Scientist: A histidine on a helix of this Spirochaetales acylphosphatase sits amid the nanobody's contacts. What surrounds it?

Target: MDEKNPLKAVHCKIFGIVQGVGFRYSAQAEARRLGLVGWVRNCSDGSVELYAEGSSAQLRQLVVWLHHGPPGAEVERVETKDAKPAGTFQRFSIT

Starting nanobody: EVQLVESGGGLVQAGGSLRLFCAASGFAVSSVGMAWLRQAPGKRREWVAMILRDGFLHYADSVKDRFTISRDNAKNTVSLQMNSLKPEDTAIYFCAAIFARSGEKQIYTYHWGQGTQVTVSS

Structure prediction before any mutation:
Amino acid sequence: MDEKNPLKAVHCKIFGIVQGVGFRYSAQAEARRLGLVGWVRNCSDGSVELYAEGSSAQLRQLVVWLHHGPPGAEVERVETKDAKPAGTFQRFSIT
Amino acid sequence: EVQLVESGGGLVQAGGSLRLFCAASGFAVSSVGMAWLRQAPGKRREWVAMILRDGFLHYADSVKDRFTISRDNAKNTVSLQMNSLKPEDTAIYFCAAIFARSGEKQIYTYHWGQGTQVTVSS
């Protein structure tokens, strides 16, 4: 019980040339490297949607990565919103 | 009203150094995130370096330990020091501002300038 690192969550939506460029797989790899759990998916409007739980510091690093994504992506807009963590995720999955 | 003007590009031999500058107007560089991006011929734009409002730094793996982004709030400029340059660093380099609008969500959007050419010869 270490209240110095409370569980936090963010919900993100990423717009641009972000589908078909390995974005979800790269986001999963980055989230795992950062010790984050949650999910990432493609949306029908061409965007990528992501939810992540973990420390505030690691979530910030993931959000910074989302500004650029993998080399083939062209990110035009990132939307983020703080979310209340569910606390039930054990891994970071592509859905 | 927002303008970003890049300068300092040129021709340099591999192994050399170059410093790029970005003059900003219409906003304070201290009030937003700033970044450098680059685009080589026939390739998509890729980001290079980012400095957030609070000084947090992030670099692309390909330039880490060779490039340094910095901000001069008094001159309202951002710079990119590029050392140990390689032919693959040849590109048009763009300065970008990262604007955040807060509300129910934070929404990040980008403005960038016309770019400055860097050519690294072997």
């Amino acid at each position: 019980m270490d209240e110095k690192n409370p569980l936090k969550a963010v919900h993100c939506k990423i717009f641009g040339i972000v589908q078909g460029v390995g974005f979800r797989y790269s986001a999963q790899a980055e989230a795992r490297r950062l010790g984050l759990v949650g999910w990432v998916r493609n949306c029908s409007d061409g965007s990528v949607e992501l939810y992540a739980e973990g420390s505030s510091a690691q979530l910030r690093q993931l959000v910074v990565w989302l500004h650029h994504g993998p080399p083939g992506a062209e990110v035009e807009r990132v939307e983020t919103k703080d979310a209340k963590p569910a606390g039930t995720f054990q891994r970071f999955s592509i859905t | 009203e927002v303008q970003l003007v890049e300068s300092g590009g040129g021709l340099v031999q591999a192994g050399g150094s170059l410093r790029l500058f970005c003059a900003a107007s219409g906003f304070a560089v201290s009030s937003v995130g700033m970044a450098w991006l680059r685009q080589a011929p026939g390739k998509r734009r890729e980001w290079v370096a980012m400095i957030l409002r609070d000084g947090f730094l992030h670099y692309a793996d390909s330039v880490k330990d060779r490039f340094t982004i910095s901000r001069d709030n008094a001159k309202n400029t951002v710079s990119l020091q590029m050392n140990s340059l390689k032919p693959e660093d040849t590109a048009i380099y763009f300065c970008a501002a990262i604007f955040a609008r807060s509300g129910e969500k934070q929404i990040y959007t980008y403005h960038w300038g016309q770019g400055t050419q860097v050519t690294v010869s072997s």

Colleague: That is target H67, numbering each chain sequentially rather than by an antibody scheme. The binder's CDR2 faces its helix, while CDR3 runs along a neighbouring target strand. All structures and effects here are computed predictions, unconfirmed by experiment. Each variant is compared with the template, the best design so far.

Scientist: What does L52I/T109Y do?

Colleague: Predicted affinity falls. Binder L52 grazes target R60 and V64, and binder T109 rests on target R77. The variant has no reliable pose, so neither swap can be singled out.

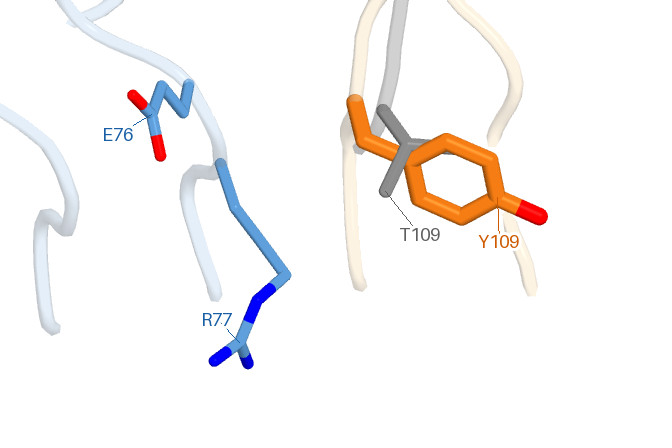
T109Y, old side chain gray and new orange, with target E76 and R77 in blue. Throughout, dashed lines are the polar contacts of just the one model drawn; the text goes by what most predictions agree on, which may be fewer bonds.

Scientist: And L52P/Y110W?

Colleague: Computed binding goes down sharply, leaving no dependable pose. Binder Y110 hydrogen-bonds to target H67 and touches E76. Tryptophan lacks its hydroxyl, and proline may distort CDR2.

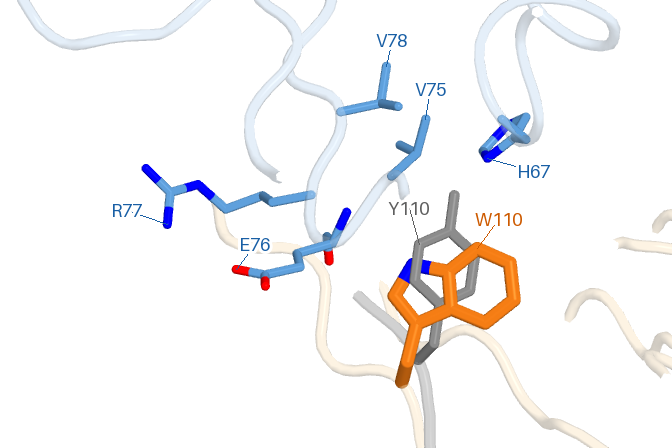
Y110W overlaid on the template's pose, near target H67 and E76.

Scientist: What about L52M/D54Y/F56Y, all in CDR2?

Colleague: Predicted affinity rises, and this becomes the template. Binder M52 settles against target V64, which leucine only brushes. Binder Y56 keeps that valine contact and hydrogen-bonds to target Q61, while binder Y54 gives up the salt bridge to target R60. The gains plausibly outweigh that loss, though no swap is isolated.

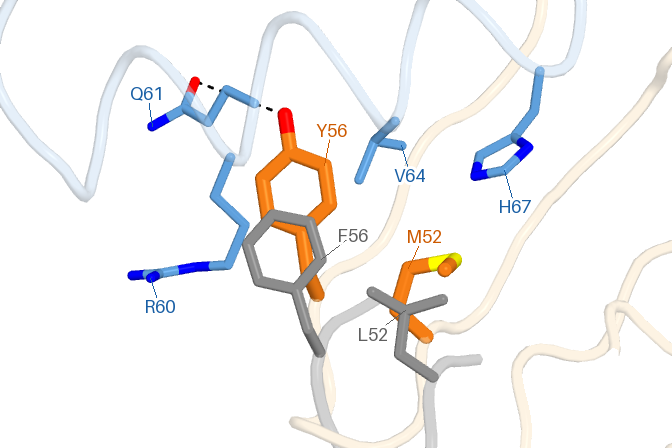
F56Y and L52M beside target R60, Q61 and V64.

Scientist: M50N alone?

Colleague: Computed binding goes down steeply, and the pose becomes uncertain. Binder M50 lies against target H67 and H68; short, polar asparagine probably cannot fill that space.

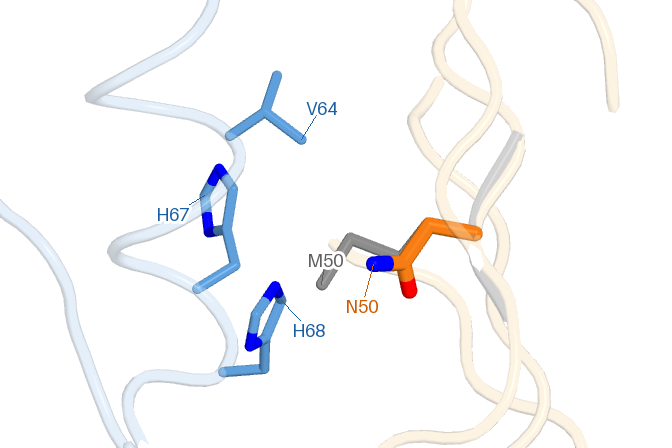
M50N overlaid on the template's pose, near target H67 and H68.

Scientist: How does Y56N/H58A/Y108W fare?

Colleague: Predicted affinity falls a long way, with no trustworthy pose. The swaps remove the binder side chains that hydrogen-bond to target Q61 and H68, and enlarge the ring lying against target H67, V78 and T80. Any could be responsible.

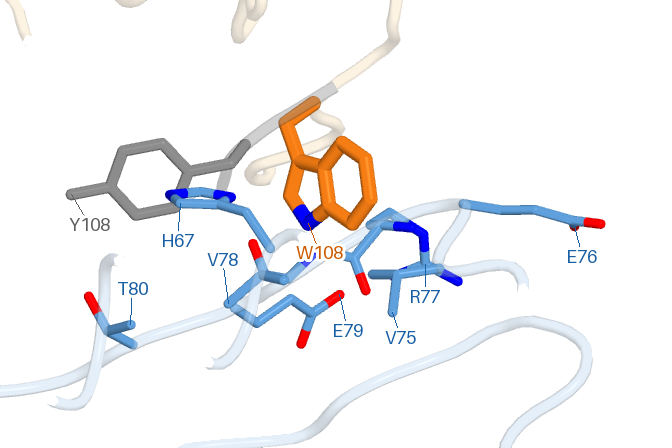
Y108W overlaid on the template's pose, near target H67, V78 and T80.

Scientist: And Q106M/I107R/Y110L, in CDR3?

Colleague: Computed binding goes far down, and placement is unresolved. Binder I107 lies across target R77 and E79, so arginine there may repel R77. Leucine also cannot reproduce binder Y110's hydrogen bond to target H67.

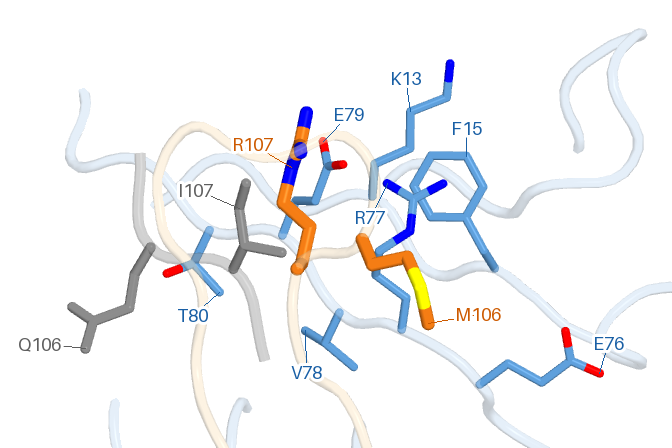
I107R and Q106M overlaid on the template's pose, near target R77, E79 and T80.

Scientist: What happens with I107Q?

Colleague: Predicted affinity falls sharply, without a reliable pose. Although target R77 and E79 have charged tips, their stems are hydrocarbon, and isoleucine probably covers them better than polar glutamine can.

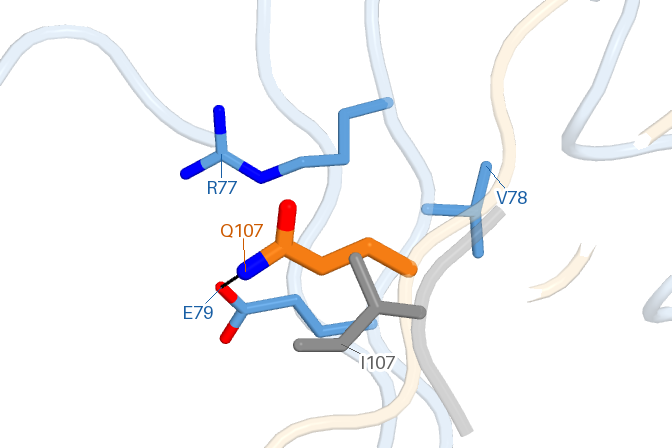
I107Q beside target R77, V78 and E79.

Scientist: And K105Q?

Colleague: Computed binding goes down. Binder Q105 still touches target E79 and K81, but lysine's salt bridge to E79 is gone, suggesting that the positive charge matters.

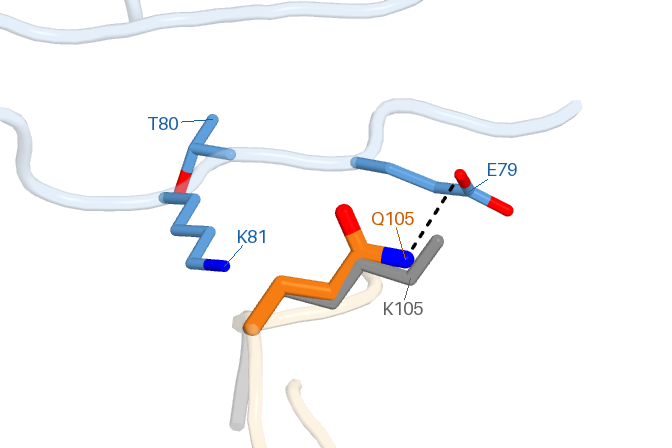
K105Q beside target E79 and K81.

Scientist: What comes of M50L/E104S/K105T?

Colleague: Predicted affinity falls. Binder L50 only skims target V64, losing methionine's contacts with target H67 and H68. Binder T105 touches target E79 without a salt bridge, while binder position 104 stays marginal. Either loss could contribute.

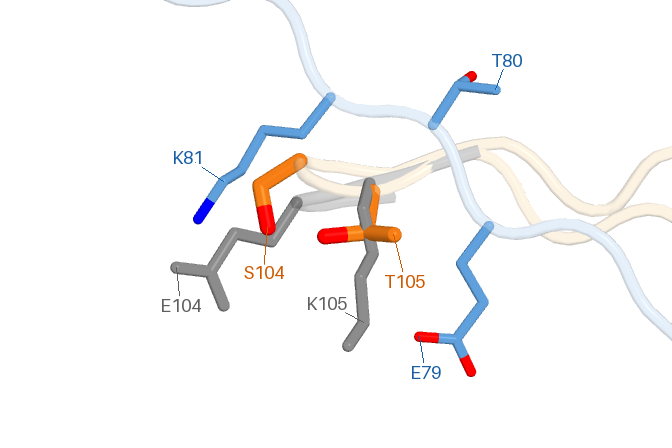
K105T and E104S beside target E79, T80 and K81.

Scientist: How about Q106I?

Colleague: Computed binding goes up, and the swap joins the template. Both side chains leave the backbone hydrogen bond to target T80 intact. Elsewhere, binder I98 now meets target H67 and binder Y108 reaches target V63, while binder R44 leaves target I17. Branched isoleucine favors an extended backbone, so it may steady the strand pairing.

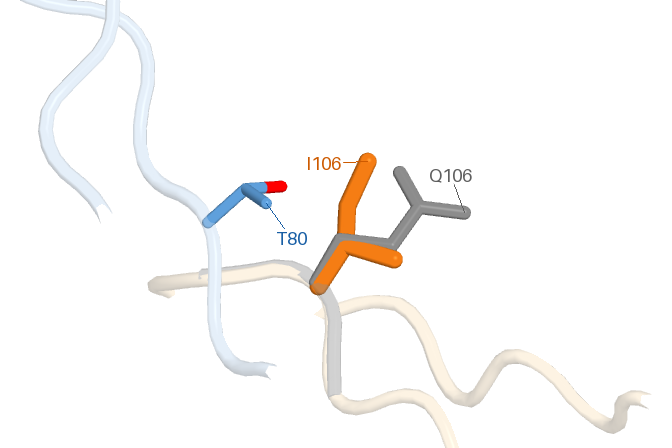
Q106I beside target T80.

Scientist: And I107L/Y108Q/Y110H?

Colleague: Predicted affinity falls heavily, and no pose is convincing. Both binder tyrosines lying against target H67 give way to smaller polar residues, and the side chain over target R77 and E79 changes shape. Their effects cannot be separated.

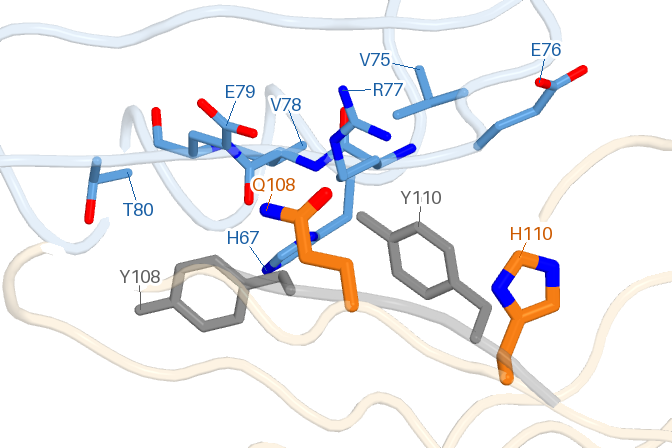
Y108Q and Y110H overlaid on the template's pose, near target H67 and V78.

Scientist: What does Y54D/S102R do?

Colleague: Predicted affinity rises, making this the template. Binder Y54 by now leans on target R60, and aspartate restores the starting salt bridge there. Binder H58 shifts its packing from target H68 to V64. Binder position 102 has no stable contact before or after, so the charge pair is the likelier explanation, though it is not isolated.

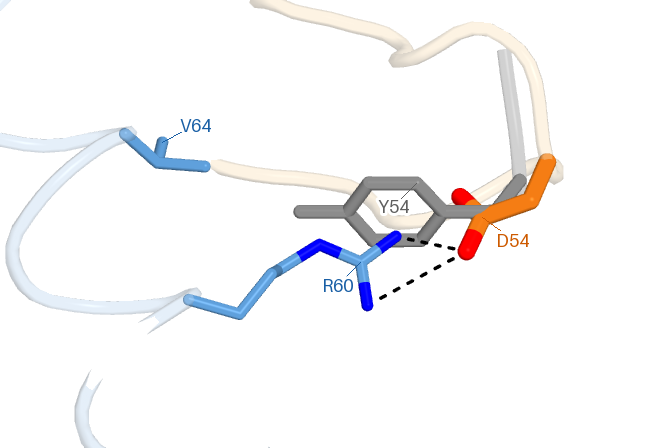
Y54D beside target R60 and V64.

Scientist: And E104D/I107F/Y108F?

Colleague: Computed binding goes down greatly. The shorter binder D104 loses glutamate's salt bridge to target K81, and binder F107 touches target E79 but no longer R77. Binder F108 retains tyrosine's contacts, which points toward the other swaps without clearing the missing hydroxyl.

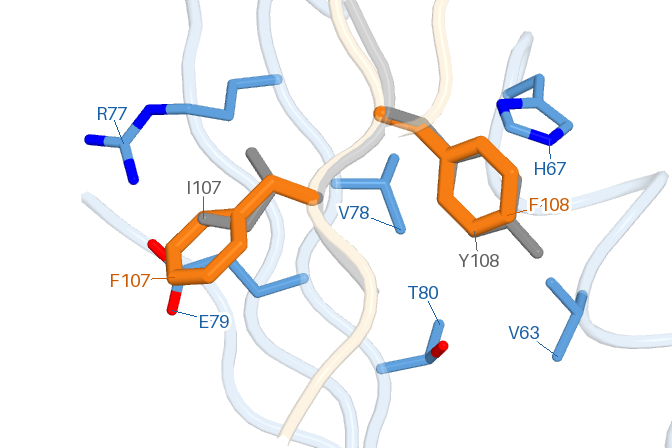
Y108F and I107F beside target H67, R77 and E79.

Scientist: What about E104Q/Y108E?

Colleague: There is a large fall in predicted affinity, with no settled pose. Neutral glutamine cannot form the salt bridge to target K81, and glutamate puts a charge where the binder's ring covers target H67, V78 and T80, probably a poor match.

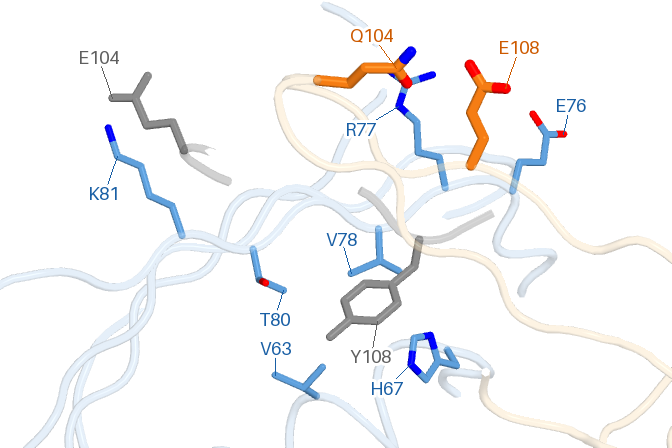
Y108E and E104Q overlaid on the template's pose, near target H67, V78 and K81.

Scientist: I98S/Y108V?

Colleague: Computed binding goes down steeply, and the pose is unreliable. Binder I98 and Y108 both press against target H67, so shrinking them may leave it poorly enclosed.

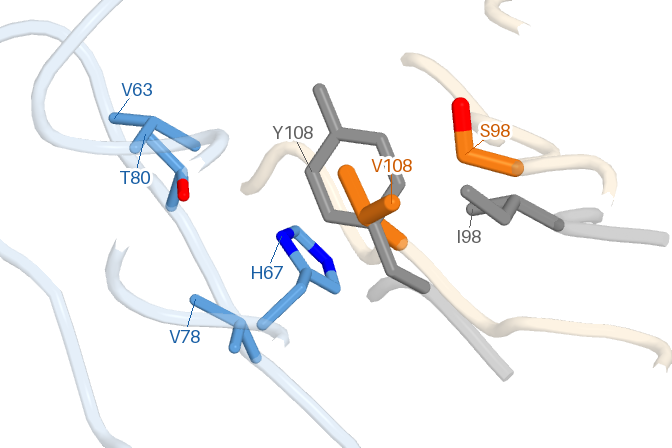
Y108V and I98S beside target H67, V78 and T80.

Scientist: How does Y56N/I98Y/Y110R compare?

Colleague: Predicted affinity falls far below the template's, with placement uncertain. The binder loses the ring spanning target R60, Q61 and V64, and the ring against target H67, V75 and E76. Tyrosine at binder position 98 might also crowd that histidine.

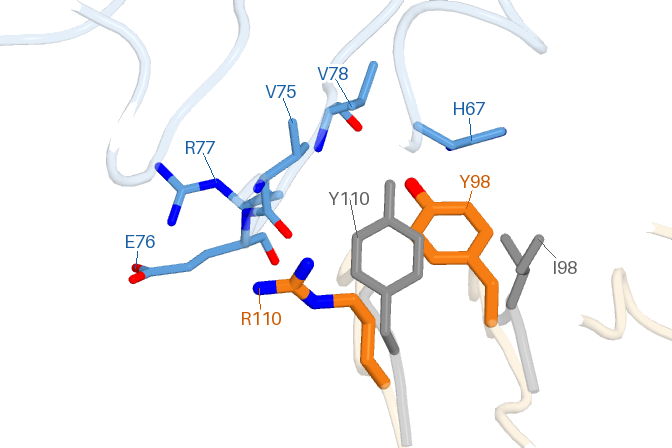
Y110R and I98Y overlaid on the template's pose, near target H67, V75 and E76.

Scientist: And Y108K by itself?

Colleague: Computed binding goes down sharply, and no dependable pose emerges. Lysine could in principle keep the backbone hydrogen bond to target V78, so the likely cause is a flexible, charged chain replacing a flat ring.

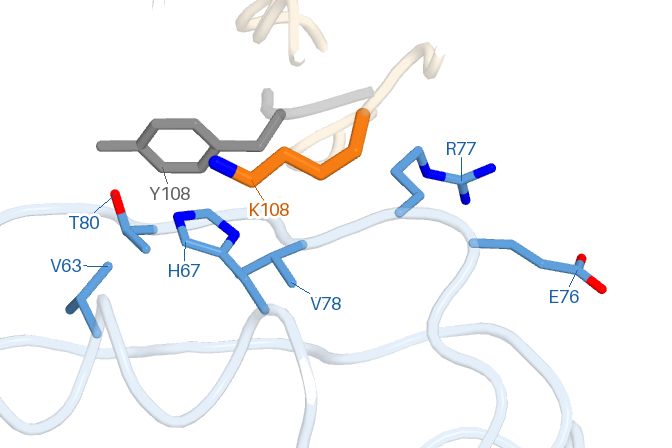
Y108K overlaid on the template's pose, near target H67, V78 and T80.

Scientist: What follows from M52A/H58R/E104D?

Colleague: Predicted affinity falls greatly, leaving the pose in doubt. Alanine may not reach target V64, arginine may disrupt the hydrogen bond to target H68, and aspartate may stop short of target K81.

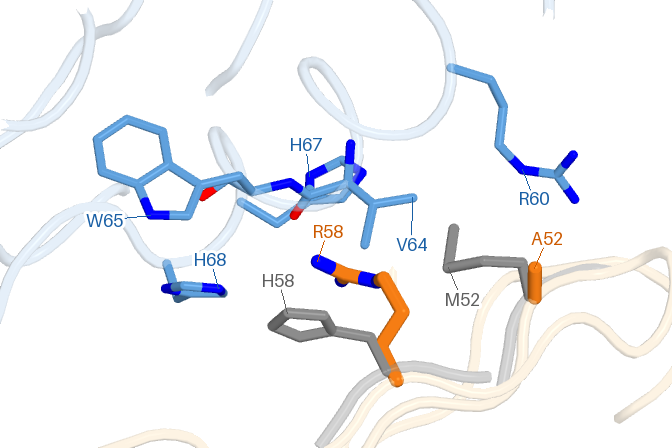
H58R and M52A overlaid on the template's pose, near target V64 and H68.

Scientist: And Y108M/T109H/Y110W?

Colleague: Computed binding goes a long way down, without a credible pose. Both binder tyrosines around target H67 change, as does the threonine against target R77. Bulk alone apparently cannot reproduce their fit.

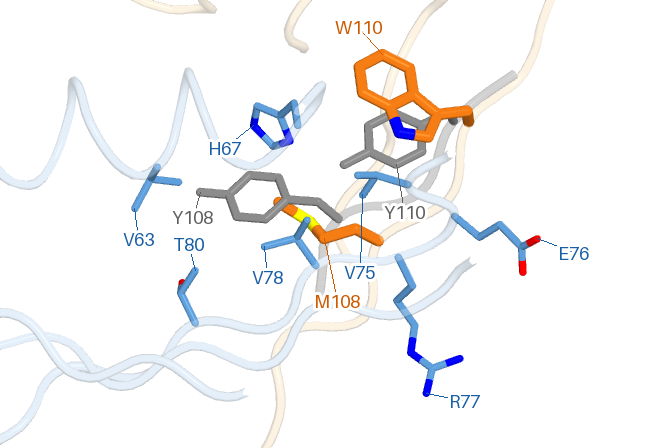
Y108M and Y110W overlaid on the template's pose, near target H67, E76 and V78.

Scientist: Which design ranks best overall?

Colleague: The one carrying L52M/F56Y/S102R/Q106I, with binder D54 as at the start. Its predicted affinity is far above the starting design's, and its interface is modelled with confidence.

Final nanobody: EVQLVESGGGLVQAGGSLRLFCAASGFAVSSVGMAWLRQAPGKRREWVAMIMRDGYLHYADSVKDRFTISRDNAKNTVSLQMNSLKPEDTAIYFCAAIFARRGEKIIYTYHWGQGTQVTVSS

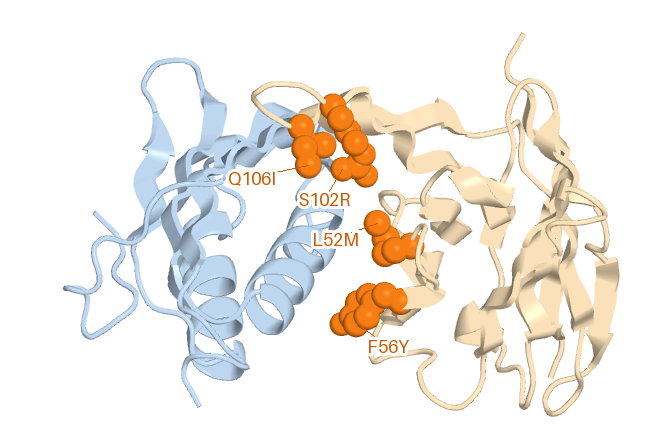
The whole final complex, target pale blue and binder pale orange, with side chains differing from the start as orange spheres.

Scientist: So what does this target want from a binder?

Colleague: The predictions favor a CDR3 whose backbone pairs with target V78 and T80, with binder Y108, Y110 and I98 gathered around target H67. They favor isoleucine at binder positions 106 and 107, the latter covering target R77 and E79. Along the helix, they favor binder M50, M52, Y56 and H58 packed around target V64. Complementary charges complete the interface: binder D54 with target R60, binder E104 with target K81, and binder K105 with target E79.

Single swaps argue against a short polar residue at binder position 50, a neutral one at 105, a polar one at 107 and lysine at 108. Replacing binder Y110 also looks unfavorable, though that evidence comes only from combined swaps.